A nanobody against photosystem reaction center subunit H

The starting design was a 120-residue nanobody that sat against strands and loops of its target, photosystem reaction center subunit H from Sphingomonas oleivorans. All structures and binding outcomes described here were computed, not measured.

The target sequence, possibly a single domain of the protein: MPTDAPSAPPPSAPSHATKPTSRLVASDRVEGAAVYARDGHKLGTVRSFIIDRISGQIVFVVMSVGGFLGLGQKYHPLPWDMLAYDEFKDGYVINFDLDMLHGSPSYRPDDAPEFDEAYGQRIATYYMPSRKADY

The starting nanobody: QVQLQESGGGLVQPGGSLRLSCAASGSISNIYRMGWYRQTPGNQRELVATIFSNGYTDYADSLKGRFTISRENAENTVYLQMNSLKPEDTAIYYCKYVEFIRGGGLEDYWGQGTQVTVSS

The predicted pose of the binder on its target:
């Protein structure tokens, strides 16, 4: 029995209702989701979103990387459009080299920066070679 | 546009073997993973096996040891070796390729399917 069904009796196929096979996904399906490298190995998890409060768009996703048994954990903001949902893994895959992730702006959980325009620009500029052509 | 074609299906006796192959017409430049699924009447397609770009593989638990997925990198051909076949393996087998697309996301390509029938 691979499921931890909620106490309320939902329909038997919750994976179909919440999977990002459409244009929409519930945020609680993304937060805590695993993030994988191109080769299928797990890299970390989604921690949170950075949302442009005027447009309502998700600009960055903060992923937790490393952190073996709570040690060495780093948070890495990365552009949302670089994550692709993989139904097989029930998680997200990144389409860029692991070296790029390791070199990216990051921070410890207890030393978060201000998420101002300058910081956002630094992240966006770092990932520009791997981003969509328009940004 | 990429089109996928399975081959190697057919009728086989219990205990026999078949090797399925899947060929793509056209180029797929950024494959994330390839795989095999199967479907019986009245049921949803179920995963059989997946192979990733680095050769890492994953199988449905009930099929480990009997089925082997492999790939040929030069032509992006994927194979499914099926051994010790049982009547319950009778199904239509579909190959699937998954590609990273420009602008983010994944796109699935499905083959037309090939019938495998295990019967005496």

Numbering runs sequentially along each chain, not by an antibody scheme. From the first binding loop, CDR1, Tyr32 made a hydrogen bond and Arg33 a salt bridge to target Asp86, while Asn30 hydrogen-bonded to target Arg38. Binder Arg33, Leu47, Thr50, Phe52 and Asp58 gathered around target Phe88. From CDR3, Phe100 and Leu106 covered the area around target Val93. Each mutant was made from, and compared with, the best design so far, called the template.

The substitution p.Arg33Trp made the nanobody's predicted binding far worse. Arginine had paired with target Asp86 and rested against Phe88, and the mutant could not be placed reliably. Tryptophan is bulky and uncharged, so the lost charge pair, crowding or both may have been responsible.

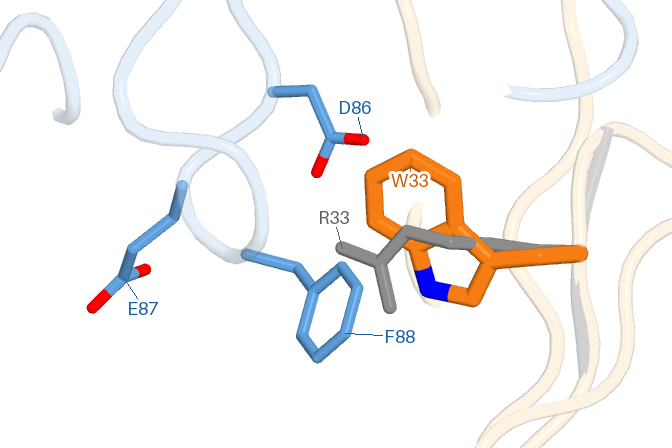
Binder p.Arg33Trp laid onto the template's pose, with the old side chain gray, the new one orange, and target Asp86, Glu87 and Phe88 blue. These views use one predicted model apiece and draw its polar contacts as dashes; the text counts only contacts that most of the models share.

In terms of predicted binding, p.Ser53Tyr in CDR2 was neither a gain nor a loss. Serine had only grazed target Arg38, whereas the tyrosine packed against it and the pose shifted. Aromatic rings often lie well against arginine, but this contact brought no evident benefit, and the template was unchanged.

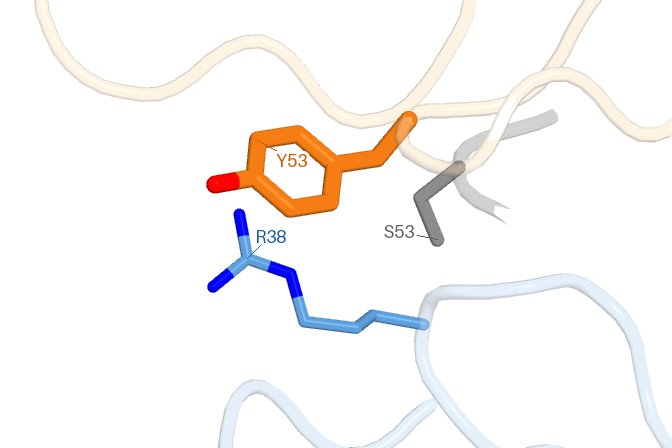
Binder p.Ser53Tyr with target Arg38.

The CDR3 substitution p.Ile101Val was expected to make the binder neither tighter nor looser. Isoleucine had no consistent contact with the target, and valine merely brushed target Tyr135. Trimming so peripheral a side chain probably mattered little, and Ile101 stayed.

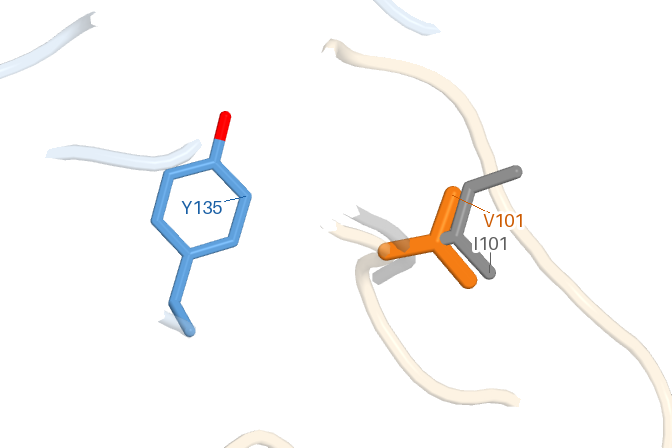
Binder p.Ile101Val with target Tyr135.

Together, p.Ile31Trp in CDR1 and p.Phe52Glu and p.Ser53Tyr in CDR2 made modelled binding far worse. Binder Ile31 and Ser53 had lightly touched target Arg38, while Phe52 had lain against target Asp39, Gly40, Phe88 and Lys89. No dependable pose emerged for the mutant, which was dropped. Since p.Ser53Tyr alone had been neutral, the loss presumably involved the other substitutions or the combination.

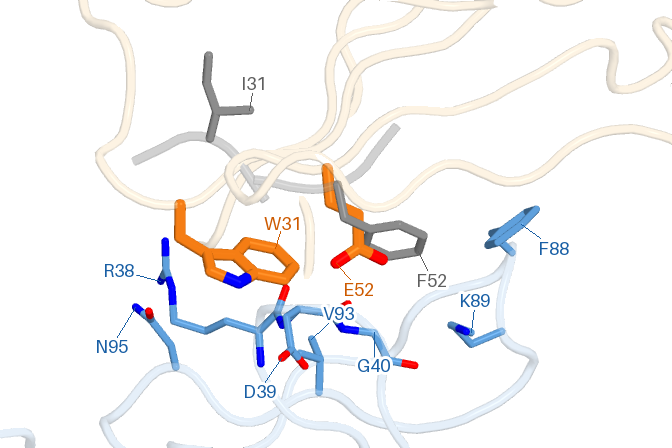
Binder p.Phe52Glu and p.Ile31Trp laid onto the template's pose, with target residues including Arg38, Asp39, Phe88 and Lys89.

For predicted binding, p.Phe52Met was a step backward from the template. The phenylalanine ring had spanned the target loops carrying Asp39 and Phe88, and with methionine the binder's placement became uncertain. Methionine is also hydrophobic, which suggested that being nonpolar was not enough at this position.

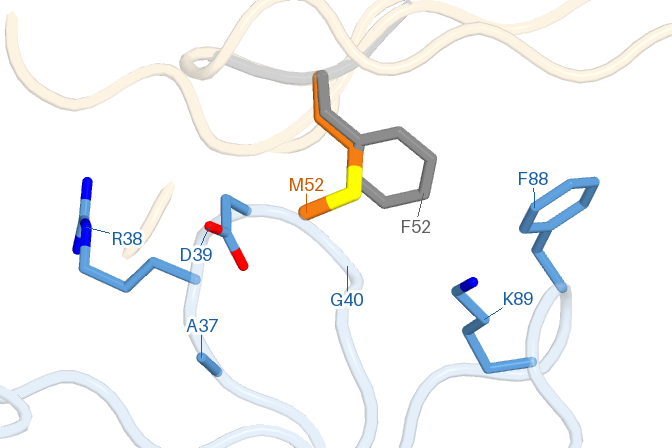
Binder p.Phe52Met laid onto the template's pose, with target residues including Asp39, Gly40, Phe88 and Lys89.

In CDR1, p.Tyr32Asn was predicted to give a far looser binder. Tyrosine had packed against target Arg38, Asp86 and Val93 while hydrogen-bonding to Asp86, and the mutant had no convincing position on the target. Asparagine can form hydrogen bonds too, but it probably lacked both the reach and the broad surface of the ring.

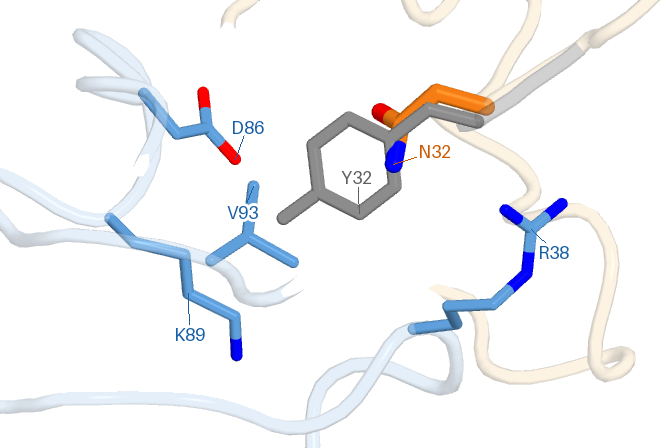
Binder p.Tyr32Asn laid onto the template's pose, with target Arg38, Asp86, Lys89 and Val93.

With p.Arg33Met, the nanobody was computed to bind far worse. Methionine kept a long, flexible side chain but could not reproduce arginine's salt bridge to target Asp86, and no reliable complex emerged. As both a bulky and a slender neutral replacement had fared badly, the missing charge pair seemed a better explanation than crowding alone.

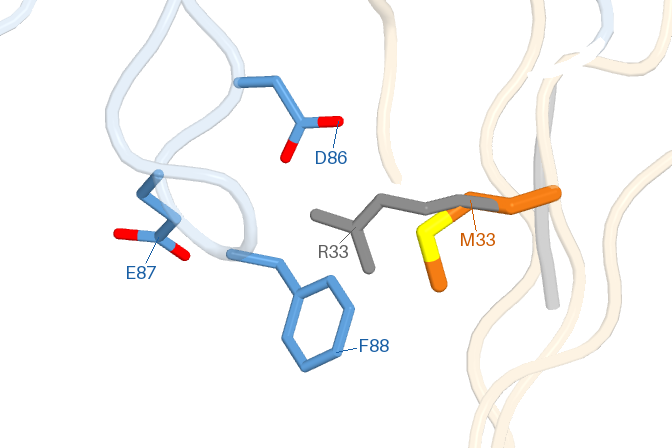
Binder p.Arg33Met with target Asp86, Glu87 and Phe88.

The CDR3 substitution p.Gly103Glu brought neither gain nor loss in predicted binding. Neither glycine nor glutamate held a lasting contact with the target, so the added charge apparently found no partner. The starting design remained the template.

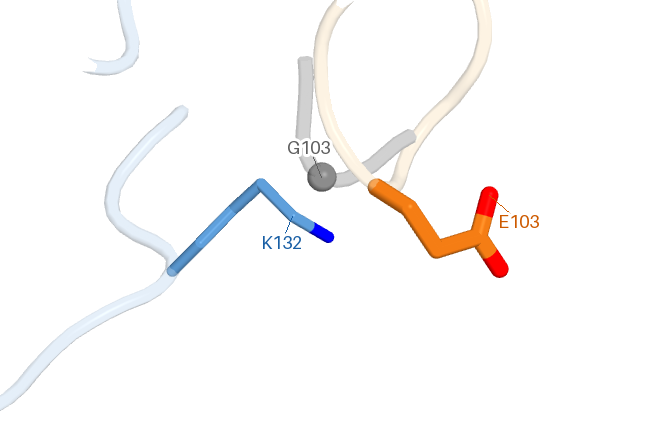
Binder p.Gly103Glu with target Lys132, the template laid onto the mutant's pose.

Combining p.Ser29Glu in CDR1 with p.Phe52Glu and p.Ser53Tyr gave a binder predicted to be tighter, and this became the template. In a shifted pose, binder Glu52 traded the ring's packing for a salt bridge with target Lys89, though it also lay near the like charge of target Asp86. Binder Tyr53 packed against target Arg38, which serine had only skimmed, and position 29 had no stable contact before or after.

Elsewhere, binder Asn54 gained a hydrogen bond to the backbone of target Asp39, while binder Asp58 and Leu106 lost their packing against target Phe88 and Asp86, respectively. The new salt bridge could not simply be given the credit, because the same CDR2 pair had fared very poorly alongside p.Ile31Trp.

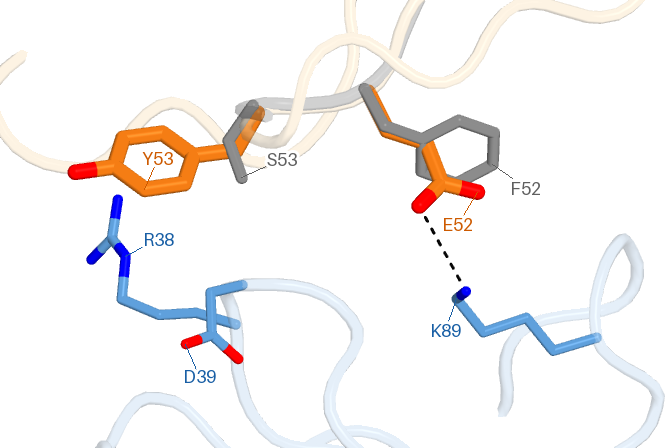
Binder p.Phe52Glu and p.Ser53Tyr with target Arg38, Asp39 and Lys89, the earlier binder laid onto the mutant's pose.

The set p.Asn30Arg, p.Glu52Tyr and p.Gly104Leu, one in each binding loop, made predicted binding far worse. Binder Asn30 had hydrogen-bonded to target Arg38, Glu52 had paired with target Lys89, and Gly104 had brushed target Asp81 and Met82. The mutant's position was unresolved. Setting one arginine beside another and removing a salt bridge were both plausible costs, but their effects could not be separated.

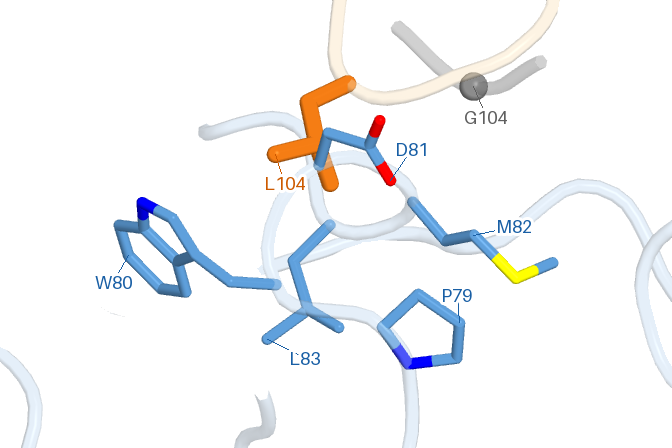
Binder p.Gly104Leu laid onto the template's pose, with target Pro79, Trp80, Asp81, Met82 and Leu83.

In terms of modelled binding, p.Gly105Leu in CDR3 was a step backward. Glycine had lightly touched target Asp81, Met82 and Ala84, whereas leucine only grazed Ala84. The pose shifted, and binder Gly104 gained a backbone-to-backbone hydrogen bond with target Asp81, which evidently did not compensate. The loop may have needed glycine's small size or flexibility here.

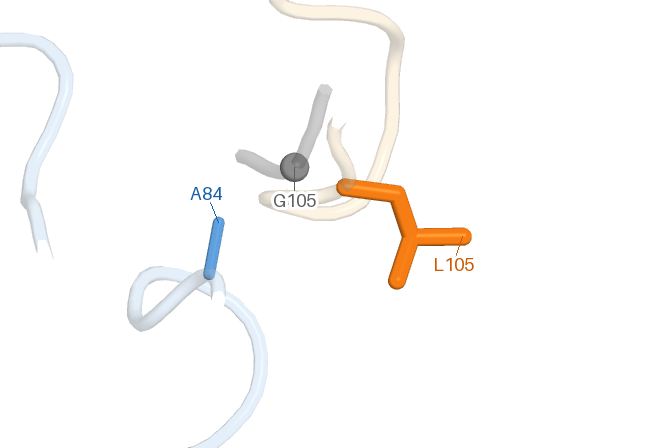
Binder p.Gly105Leu with target Ala84.

In CDR2, p.Asp58Glu left the binder neither tighter nor looser by prediction. The longer side chain packed against target Phe88, which aspartate had scarcely reached. However, target Arg38 lost its hydrogen bond to the backbone of binder Ile31 and its packing with binder Tyr53. The changes may have cancelled out, and Asp58 was retained.

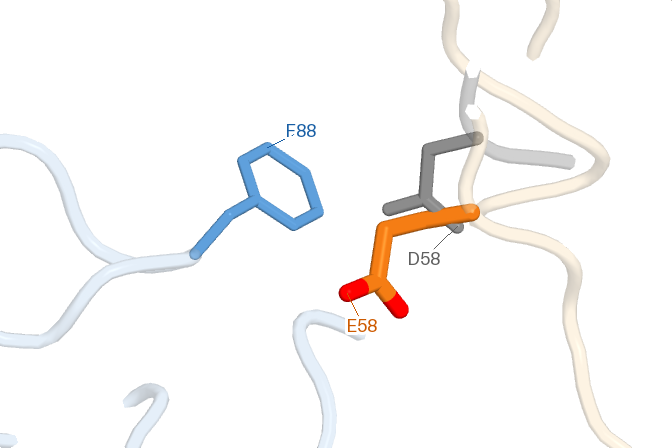
Binder p.Asp58Glu with target Phe88.

A mutant carrying p.Arg33Lys, p.Asn54Asp and p.Gly103Met was predicted to bind far worse. In the template, Arg33 had engaged target Asp86 and Phe88, Asn54 had bonded to the backbone of target Asp39, and Gly103 had skimmed target Asp81 and Met82. No trustworthy pose was found for the mutant. Lysine keeps the charge but lacks arginine's flat, forked tip, and Asp54 might have repelled target Asp39, though no single substitution could be blamed.

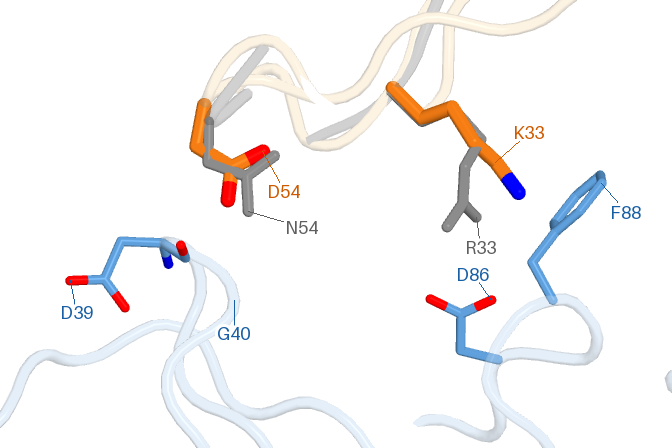
Binder p.Asn54Asp and p.Arg33Lys laid onto the template's pose, with target Asp39, Gly40, Asp86 and Phe88.

On its own, p.Ile31Trp was an improvement in predicted binding and was carried forward. Both residues hydrogen-bonded to target Arg38 through their backbone. Binder Asp58 regained its packing against target Phe88, while binder Asn30 and Asn54 lost their hydrogen bonds to target Arg38 and Asp39, so the contacts did not readily explain the gain.

This new template differed from the earlier, poorly performing Trp31 triple mutant only by p.Ser29Glu. Binder Glu29 therefore appeared to matter in this combination, despite having had no steady partner when it was introduced.

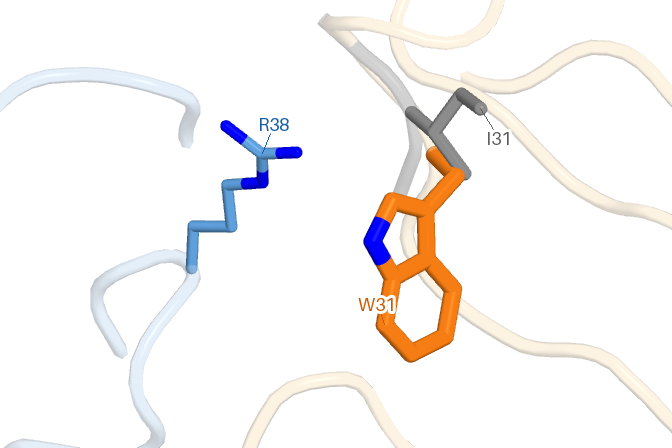
Binder p.Ile31Trp with target Arg38.

Taken alone, p.Gly104Leu in CDR3 was predicted to give a tighter binder, and it joined the template. Glycine had lightly touched target Asp81 and Met82, yet leucine made no persistent contact. Instead the pose shifted: binder Asn30 hydrogen-bonded to target Asn95, and binder Phe100 and Arg102 gained packing against target Ala84 and Asp81, respectively. Binder Tyr32 stopped packing against target Asp86, as did binder Asp58 against target Phe88. Leucine may have acted indirectly, restricting the loop to a shape that presented its neighbors better.

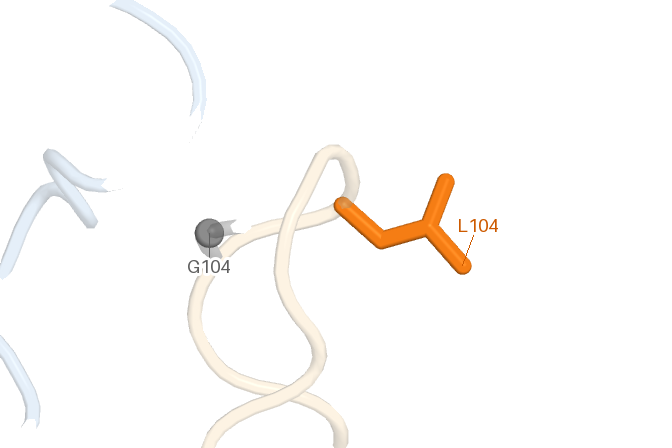
Binder p.Gly104Leu, the earlier binder laid onto the mutant's pose, with no target residue near enough to be drawn.

The CDR1 substitution p.Tyr32Phe made computed binding worse. Without the hydroxyl, the hydrogen bond to target Asp86 disappeared, and the ring stayed against target Val93 but left Arg38. As the pose shifted, binder Arg33 came near the like charge of target Lys89, and binder Phe100 and Leu106 lost packing against target Arg38 and Val93, respectively. Together with the larger loss for asparagine, this suggested that both ring and hydroxyl contributed.

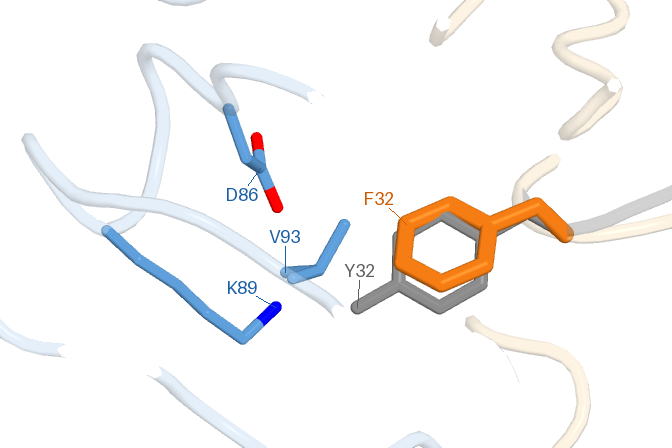
Binder p.Tyr32Phe with target Asp86, Lys89 and Val93, the template laid onto the mutant's pose.

For predicted binding, p.Phe100Tyr in CDR3 was a step backward from the template. Phenylalanine had packed against target Arg38, Ala84, Val93, Ile94 and Asn95. Tyrosine added a hydrogen bond to the backbone of target Met82 but gave up Arg38 and Val93. In the altered pose, binder Tyr32 regained packing against target Asp86, while binder Arg33 approached the positive target Lys89. Accommodating the hydroxyl probably cost more than its bond returned.

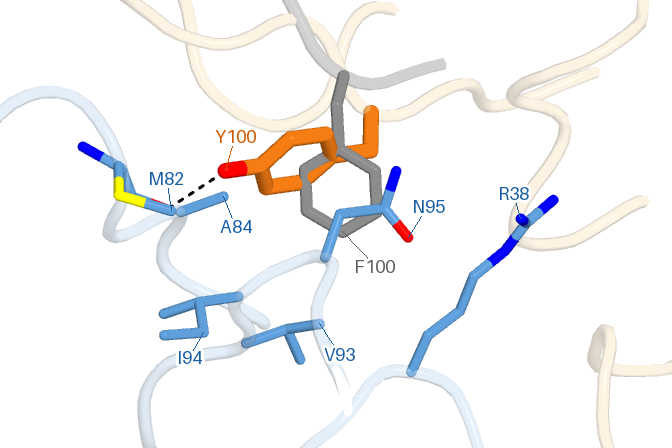
Binder p.Phe100Tyr with target Arg38, Met82, Ala84, Val93, Ile94 and Asn95.

The best design overall carried p.Ser29Glu, p.Ile31Trp, p.Phe52Glu, p.Ser53Tyr and p.Gly104Leu. It was predicted to bind far better than the starting nanobody, and its interface was modelled with confidence.

Its sequence: QVQLQESGGGLVQPGGSLRLSCAASGSIENWYRMGWYRQTPGNQRELVATIEYNGYTDYADSLKGRFTISRENAENTVYLQMNSLKPEDTAIYYCKYVEFIRGLGLEDYWGQGTQVTVSS

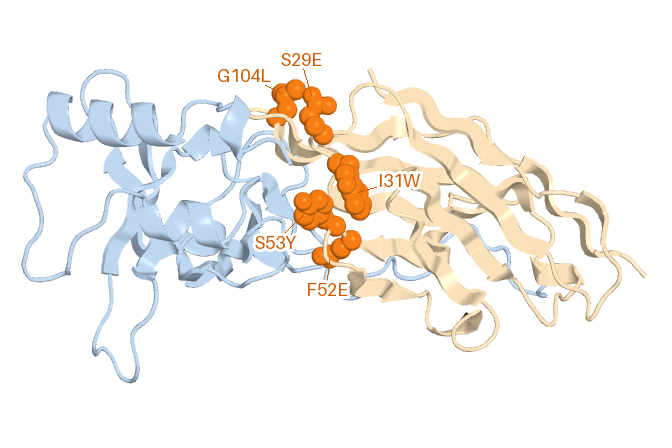
The whole final complex, with the target pale blue, the binder pale orange and the side chains that differ from the start as orange spheres.

The predictions favored a binder anchored on target Asp86, with tyrosine at binder position 32 for a hydrogen bond and arginine at 33 for a salt bridge. Around this anchor, binder Arg33, Leu47 and Thr50 lay against target Phe88, while Tyr32, Leu106 and a plain phenylalanine ring at 100 covered target Val93. Binder Glu52, paired with target Lys89, and Tyr53, against target Arg38 and Asp39, were favored in company with Glu29, and Trp31 helped in that setting. Binder positions 29 and 31 bonded to target Arg38 through their backbones, leaving their side-chain preferences unexplained. In CDR3, the predictions favored leucine at 104 and glycine at 105, in a loop that held target Asp81 through a salt bridge from Arg102 and a backbone hydrogen bond from Gly103.

The changes to avoid, by these predictions, were a neutral residue at binder position 33, loss of the hydroxyl or ring at 32, methionine at 52, a hydroxyl on the ring at 100 and leucine at 105. A new contact offered little when it displaced established ones, and each favored substitution had to be judged together with its neighbors.